User: The target is a histidine phosphatase family protein from Actinomycetota.

Target sequence: MGLLTLLRHGETDYNAKSLFQGRVDEPLNAVGEEQAKRAAASIGEVDRVITSPLQRAKKTAEAFGISADVDEQWIECNFGEWEGHPISSIDSDKWERYKTDLSYKPPGGESIQEVNQRVFASLDNLSIGEQEHLLVVTHTLPIKSAFHWVLGVEIPILRTRLSTASYTQIGFFGDERILLNFNVTS

Starting minibinder: SREEQVRELVEAIRDIDSREGAFAAISRMAKEGVDADIIAILLQYLSLKYAGREITDEELQELIK

Here is the predicted structure of the unmutated complex.
């Protein structure tokens, strides 16, 4: 079985303040650094590491003690003009559209559909050995794109909670892809 | 009703002995056309269960909401 672990980066101050983050390049806070260490201990040995280019993902990946390759396709959604604002401040109409219309974009940002396109491209070209454990350190929306890829349906993005530094695992059995767990915290 | 369907499917996955088996059942449900919103609820249910939580009826109702 090839194993893919998708790890959401550890906590940043933007997470702690419930602000839209996206492409804002925030560092891990002290909680996030501890979360990364615990996640690495829980996940254990990995053969290869891929990371988003954002520093919160890179720093989380460092806890695994092996060199990580950067893959731009795993970067977080660009939330555009929403970035830095409280998640609670979004107009209810825009929030409803974001939840129900995969093509809707925050002004100056990107849609869920666009995130899916780049994440699916990475996953479709992924080569995982039969006994290889690949770690990808990334963000909430790319992990939810991976759910769509495995399950064959778009999962409502705001109905599935992913904690900071949680991990999700997909098993590869020949041509078959199976979700093995979801949102494991340590 | 949607609530009745969610509760029925939760009972079905609760009886599965293994984590891998339970998540594989969710994969089959998605491929068989179970609504994506229900699939999301089942994913959250399993996440809480395997975190060591006993899920009360009230907590399940909150997930369904």
């Amino acid at each position: 079985m090839g194993l893919l672990t998708l790890l959401r980066h550890g906590e940043t101050d933007y997470n702690a303040k419930s602000l839209f983050q996206g492409r804002v390049d925030e560092p891990l806070n002290a909680v996030g650094e501890e979360q990364a260490k615990r996640a690495a201990a829980s996940i254990g040995e990995v053969d290869r590491v891929i990371t988003s280019p954002l520093q919160r993902a890179k720093k989380t990946a460092e806890a695994f003690g092996i060199s990580a390759d950067v893959d731009e396709q795993w970067i977080e959604c660009n939330f555009g003009e929403w970035e830095g604002h409280p998640i609670s401040s979004i107009d209810s109409d825009k929030w409803e559209r974001y939840k129900t219309d995969l093509s809707y974009k925050p002004p100056g940002g990107e849609s869920i559909q666009e995130v899916n396109q780049r994440v699916f491209a990475s996953l479709d070209n992924l080569s995982i050995g039969e006994q290889e454990h690949l770690l990808v350190v990334t963000h909430t929306l790319p992990i939810k794109s991976a759910f769509h890829w495995v399950l064959g349906v778009e999962i409502p993005i705001l109905r599935t909670r992913l904690s900071t530094a949680s991990y999700t695992q997909i098993g590869f059995f020949g041509d078959e892809r199976i979700l093995l767990n979801f949102n494991v915290t340590s | 009703s949607r609530e009745e369907q969610v509760r029925e499917l939760v009972e079905a996955i609760r009886d599965i002995d293994s984590r891998e088996g339970a998540f594989a059942a969710i994969s089959r449900m998605a491929k068989e056309g179970v609504d994506a919103d229900i699939i999301a609820i089942l994913l959250q249910y399993l996440s809480l269960k395997y975190a060591g939580r006993e899920i009360t009826d009230e907590e399940l109702q909150e997930l369904i909401k």

Expert: Every structure here, and every gain, loss or lack of change, is computed rather than measured.

User: What does L43M do in the binder's third helix?

Expert: It is predicted to be strongly beneficial and is carried forward. Leu43 packs only against the target's Phe182, whereas methionine also reaches Phe147, Thr160 and Leu179. Its longer, flexible side chain probably fills this largely hydrophobic patch better, although binder Gln44 loses some packing.

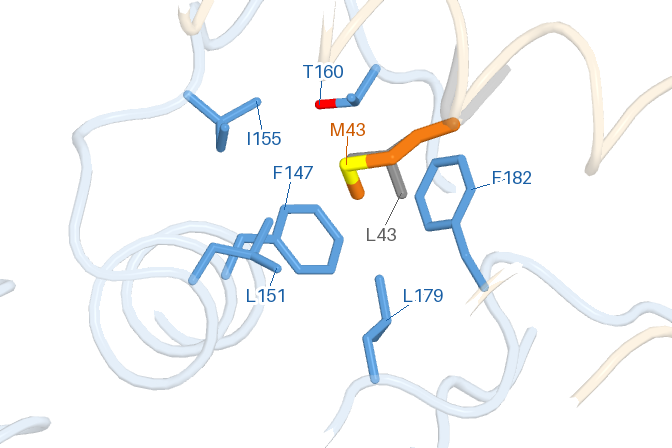
L43M beside target Phe147, Thr160, Leu179 and Phe182, with the old side chain gray, the new one orange and target residues blue. In every panel, a dashed line is a polar contact in that particular model; a bond that most other predictions lack is treated as absent in the text.

User: And Y50R, further along that helix?

Expert: This mutant scores far below the best design so far. Tyr50 has no steady target contact, and with arginine the binder cannot be placed reliably, so contacts offer no explanation.

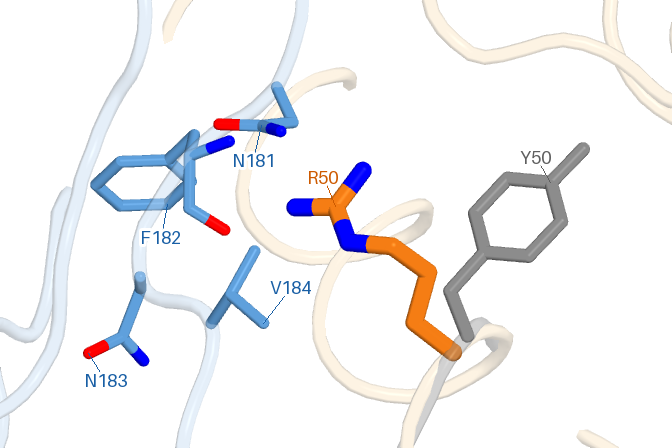
Y50R overlaid on the earlier design's pose, near target Asn181 to Val184.

User: What about I41T, also in helix 3?

Expert: It is predicted to bind more weakly. Ile41 packs against the target's Arg159, while threonine hydrogen-bonds to it instead, and binder Ala36 loses contact with target Val153. The hydrogen bond apparently does not repay the lost packing.

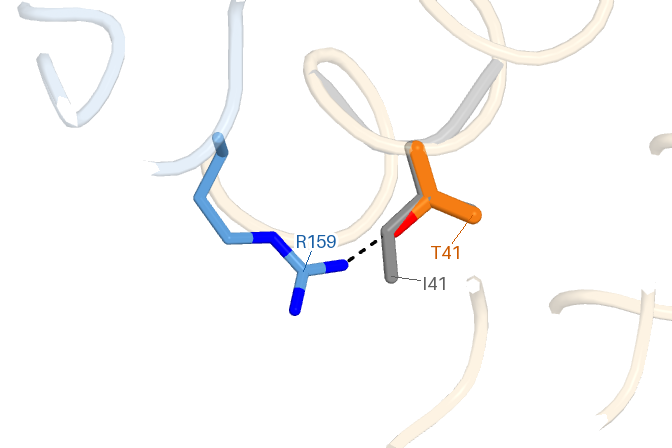
I41T beside target Arg159.

User: How do F23L and A30P fare together in helix 2?

Expert: The pair is predicted to be strongly deleterious. Phe23 lies along the target's Leu179 to Phe182, and leucine keeps all of that except Leu180. Proline loses Ala30's contact with target Leu151 and may distort the helix, but neither swap is isolated.

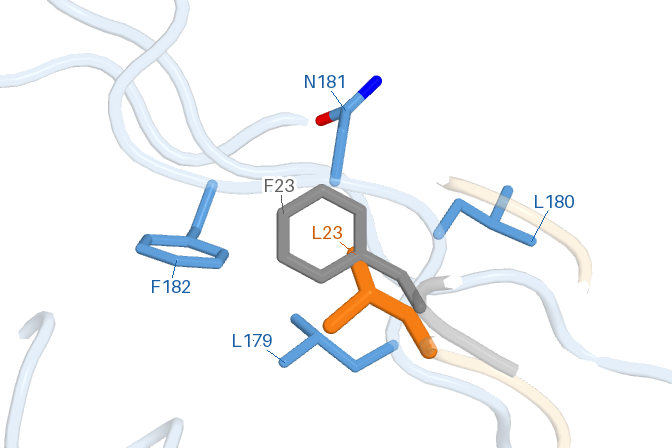
F23L against target Leu179 to Phe182.

User: What happens with S27T in helix 2 and A40G in helix 3?

Expert: This mutant scores above the best design so far, and both swaps are kept. Threonine preserves Ser27's hydrogen bond to the target's Leu179 backbone and, with its extra methyl group, adds packing on Leu151 and Ile178. Glycine gives up Ala40's packing on target Arg159 and only grazes the surface. Threonine's added packing is a plausible cause, though the credit cannot be divided.

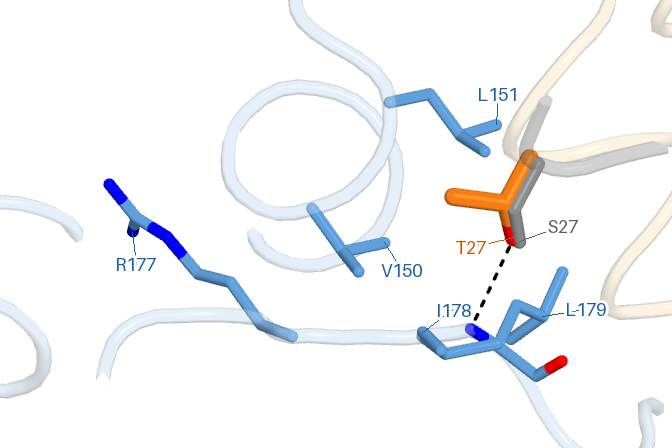
S27T among target Val150, Leu151 and Arg177 to Leu179.

User: And F23L with I64L, in helix 4?

Expert: Weaker binding is predicted. Leu23 touches the same target residues as phenylalanine, but Leu64 loses Ile64's backbone hydrogen bond to target Arg159. Binder Ala24 and Thr27 also lose their hydrogen bonds to target Leu179, suggesting a shifted fit that either swap could cause.

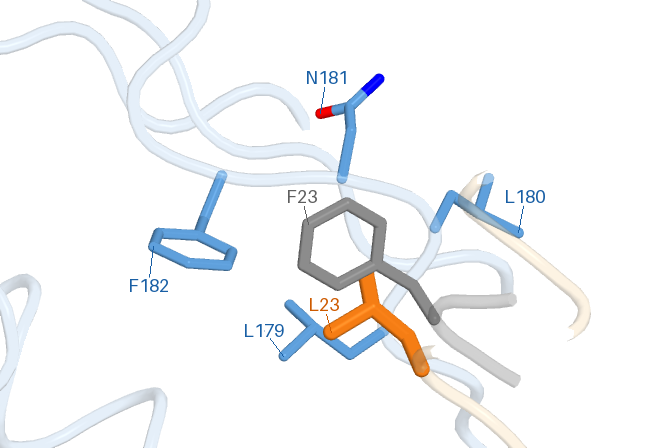
F23L alongside target Leu179 to Phe182.

User: What about A24Y, in helix 2, with Y50R?

Expert: The combination is predicted to be deleterious. Tyr24 packs on target Ile178 but lacks Ala24's backbone hydrogen bond to Leu179, and Arg50 merely brushes target Thr185. Since Y50R scores poorly alone on an earlier design, it is the likelier cause.

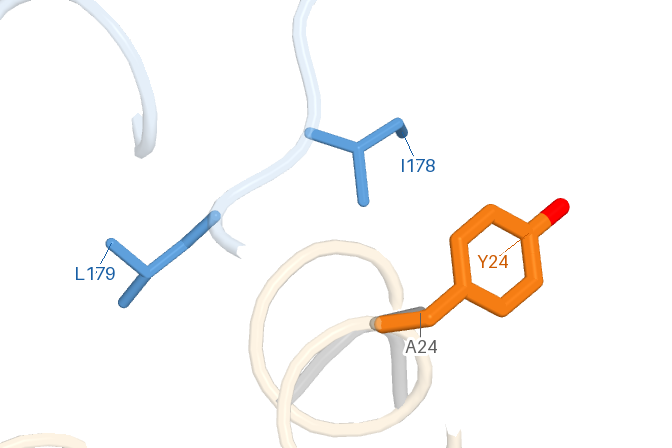
A24Y beside target Ile178 and Leu179.

User: What does F23T do?

Expert: It is predicted to be neutral and is not kept. Threonine still packs along the target's Leu179 to Phe182, so an aromatic ring seems unnecessary. Binder Arg19 gains hydrogen bonds to the target's Phe182 and Asn183 backbone, perhaps offsetting contacts lost by binder Met43, Gln44 and Ser47.

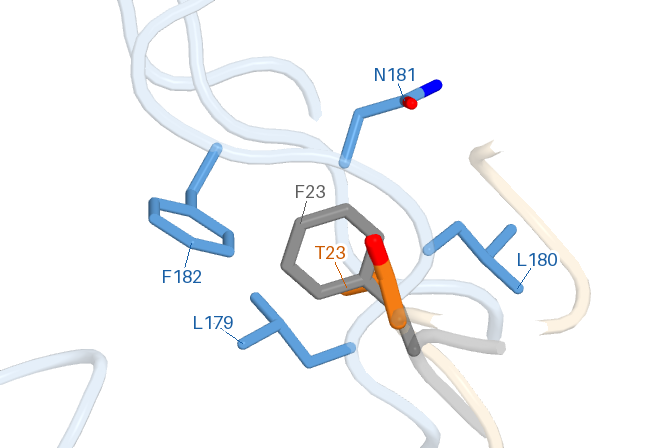
F23T against target Leu179 to Phe182.

User: How about D37E and Q44R, both in helix 3?

Expert: Together they score far below the best design so far. Asp37 forms a salt bridge with target Arg159, and Gln44 hydrogen-bonds to the backbone of target Arg161. The mutant has no dependable binding pose. Adding positive charge near those arginines may be unfavorable, but that is conjecture.

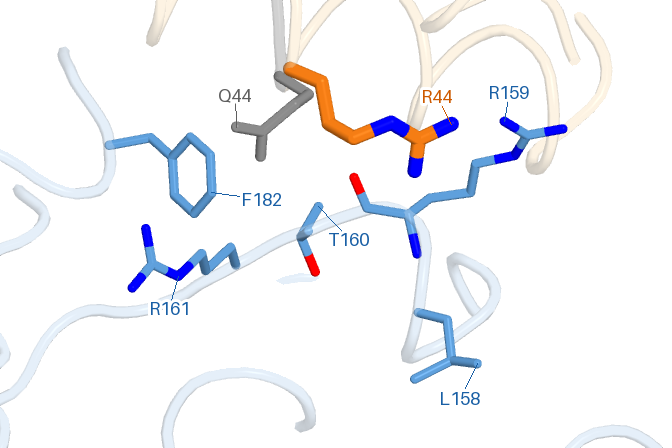
Q44R overlaid on the earlier design's pose, near target Leu158 to Arg161 and Phe182.

User: And M43Y?

Expert: It is predicted to bind much more weakly. Tyrosine keeps target Leu179 and picks up Leu151, but loses methionine's contacts with Phe147, Thr160 and Phe182. Hydrogen bonds from binder Ala24, Gln44 and Ser47 also disappear. With methionine ahead of both leucine and tyrosine, this patch seems to need reach and flexibility rather than bulk.

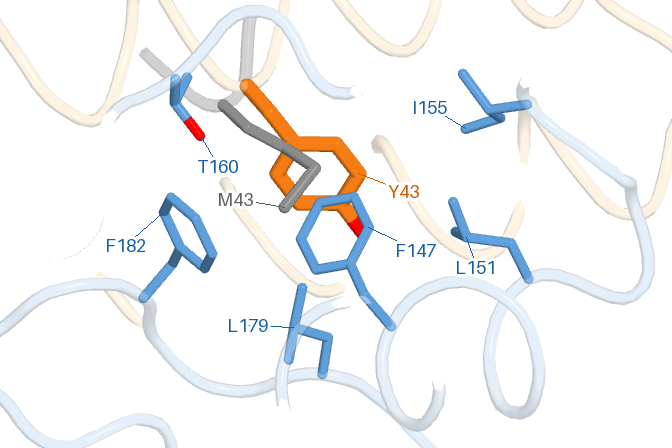
M43Y among target Phe147, Leu151, Ile155, Thr160, Leu179 and Phe182.

User: What comes of E20L, in helix 2, with I41E?

Expert: A strongly deleterious effect is predicted. Glu20 packs on target Leu180, which leucine hardly reaches. Glu41 keeps the packing on target Arg159 and adds a salt bridge, yet binder Ala24 and Gln44 lose their hydrogen bonds to the target's backbone. The new charge pair does not rescue the mutant, and either swap could be responsible.

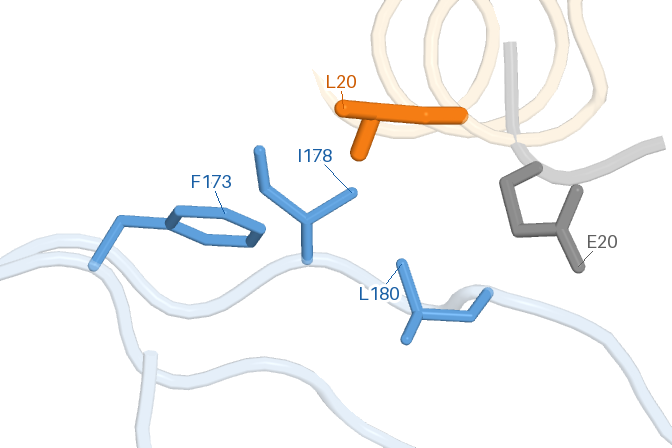
E20L near target Phe173, Ile178 and Leu180.

User: And E20Q with A24Y?

Expert: This mutant scores about level with the best design so far, so neither swap is kept. Gln20 packs on target Leu180 as glutamate does, and Tyr24 again trades the Leu179 hydrogen bond for packing on target Ile178. That trade looks tolerable, which further implicates Y50R in the earlier pairing.

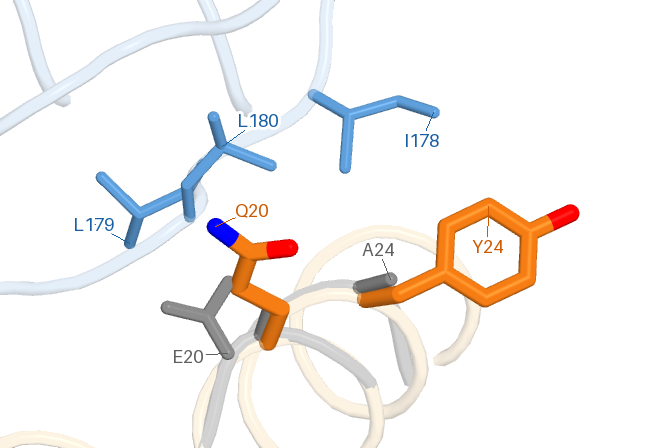
A24Y and E20Q beside target Ile178 to Leu180.

User: What does E20Q do alone?

Expert: It is predicted to be neutral and is left out. The similarly shaped glutamine retains the contact with target Leu180, so the negative charge appears dispensable.

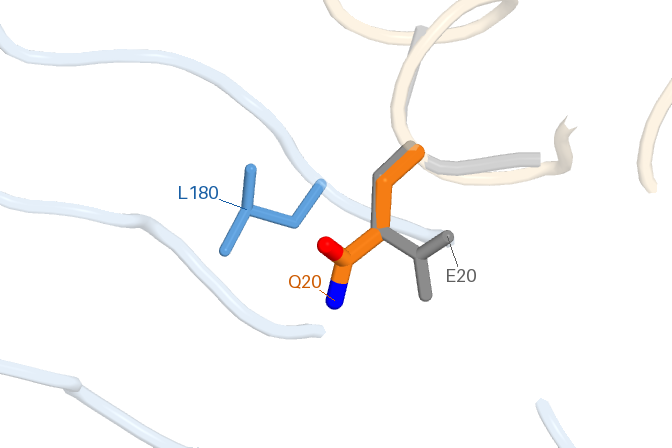
E20Q beside target Leu180.

User: What if E20Q comes with K31R, also in helix 2?

Expert: Predicted binding is essentially unchanged, and neither swap is adopted. Gln20 stays on target Leu180. Arg31 keeps Lys31's hydrogen bond to the target's Arg177 backbone, adding another to the Val150 backbone and a salt bridge with Glu176. It also lies near Arg177's positive charge, which may cancel those gains.

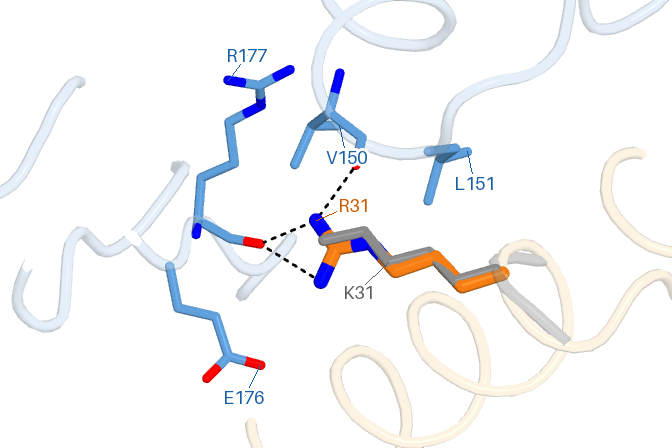
K31R among target Val150, Leu151, Glu176 and Arg177.

User: How do D37E and I41L fare?

Expert: They are predicted to be deleterious. Glu37 keeps the salt bridge with target Arg159 but loses aspartate's packing on it, while Leu41 still packs there. Binder Gln44 shifts its hydrogen bond from the target's Arg161 backbone to Arg159. Even conservative swaps seem to disturb this site, though their effects are not separated.

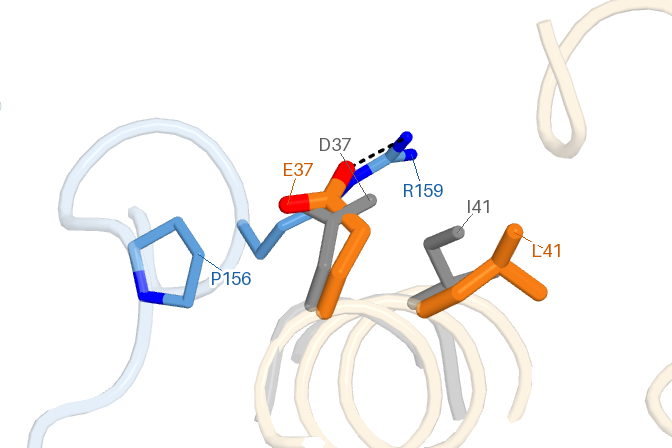
D37E and I41L near target Pro156 and Arg159.

User: And I64E with K65Y, at the binder's C-terminus?

Expert: The mutant scores below the best design so far. Glu64 loses Ile64's backbone hydrogen bond to target Arg159 and forms no steady contact, despite its complementary charge. Tyr65, like lysine, only skims that arginine. Both mutants that replace Ile64 lose this bond, so isoleucine may help position the tail, though each carries another swap.

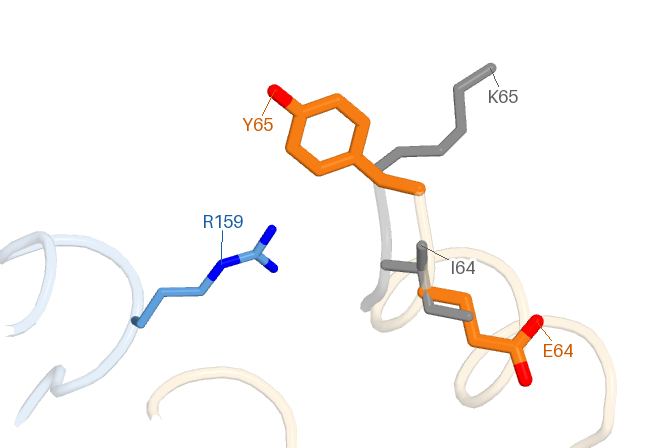
K65Y and I64E near target Arg159.

User: Which design is best overall, and what does this target want?

Expert: The best carries S27T, A40G and L43M. It is predicted to bind far more tightly than the start, with a confidently modelled interface.

Final sequence: SREEQVRELVEAIRDIDSREGAFAAITRMAKEGVDADIIGILMQYLSLKYAGREITDEELQELIK

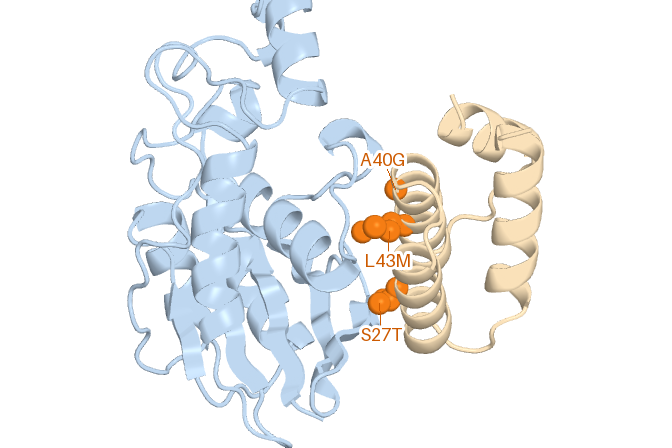
The final complex, with the target pale blue, the binder pale orange and side chains that differ from the start as orange spheres.

The predictions favor a long, flexible hydrophobic side chain at binder position 43, with methionine reaching target Phe147, Thr160, Leu179 and Phe182. They favor Thr27, in combination with Gly40, which hydrogen-bonds to the target's Leu179 backbone while packing on Leu151 and Ile178. Around target Arg159, they favor keeping the binder's short acidic Asp37, hydrophobic Ile41 and tail residue Ile64, with neutral, polar Gln44 nearby.

There is more latitude along helix 2, where glutamine at 20 and threonine at 23 are tolerated, as are tyrosine at 24 or arginine at 31 alongside Gln20. The predictions disfavor tyrosine at 43, threonine at 41 and arginine at 50 and, less certainly because they appear only in pairs, proline at 30, arginine at 44 and glutamate at 37 or 41. Overall, they reward close packing that preserves the backbone hydrogen bonds more than they reward extra salt bridges.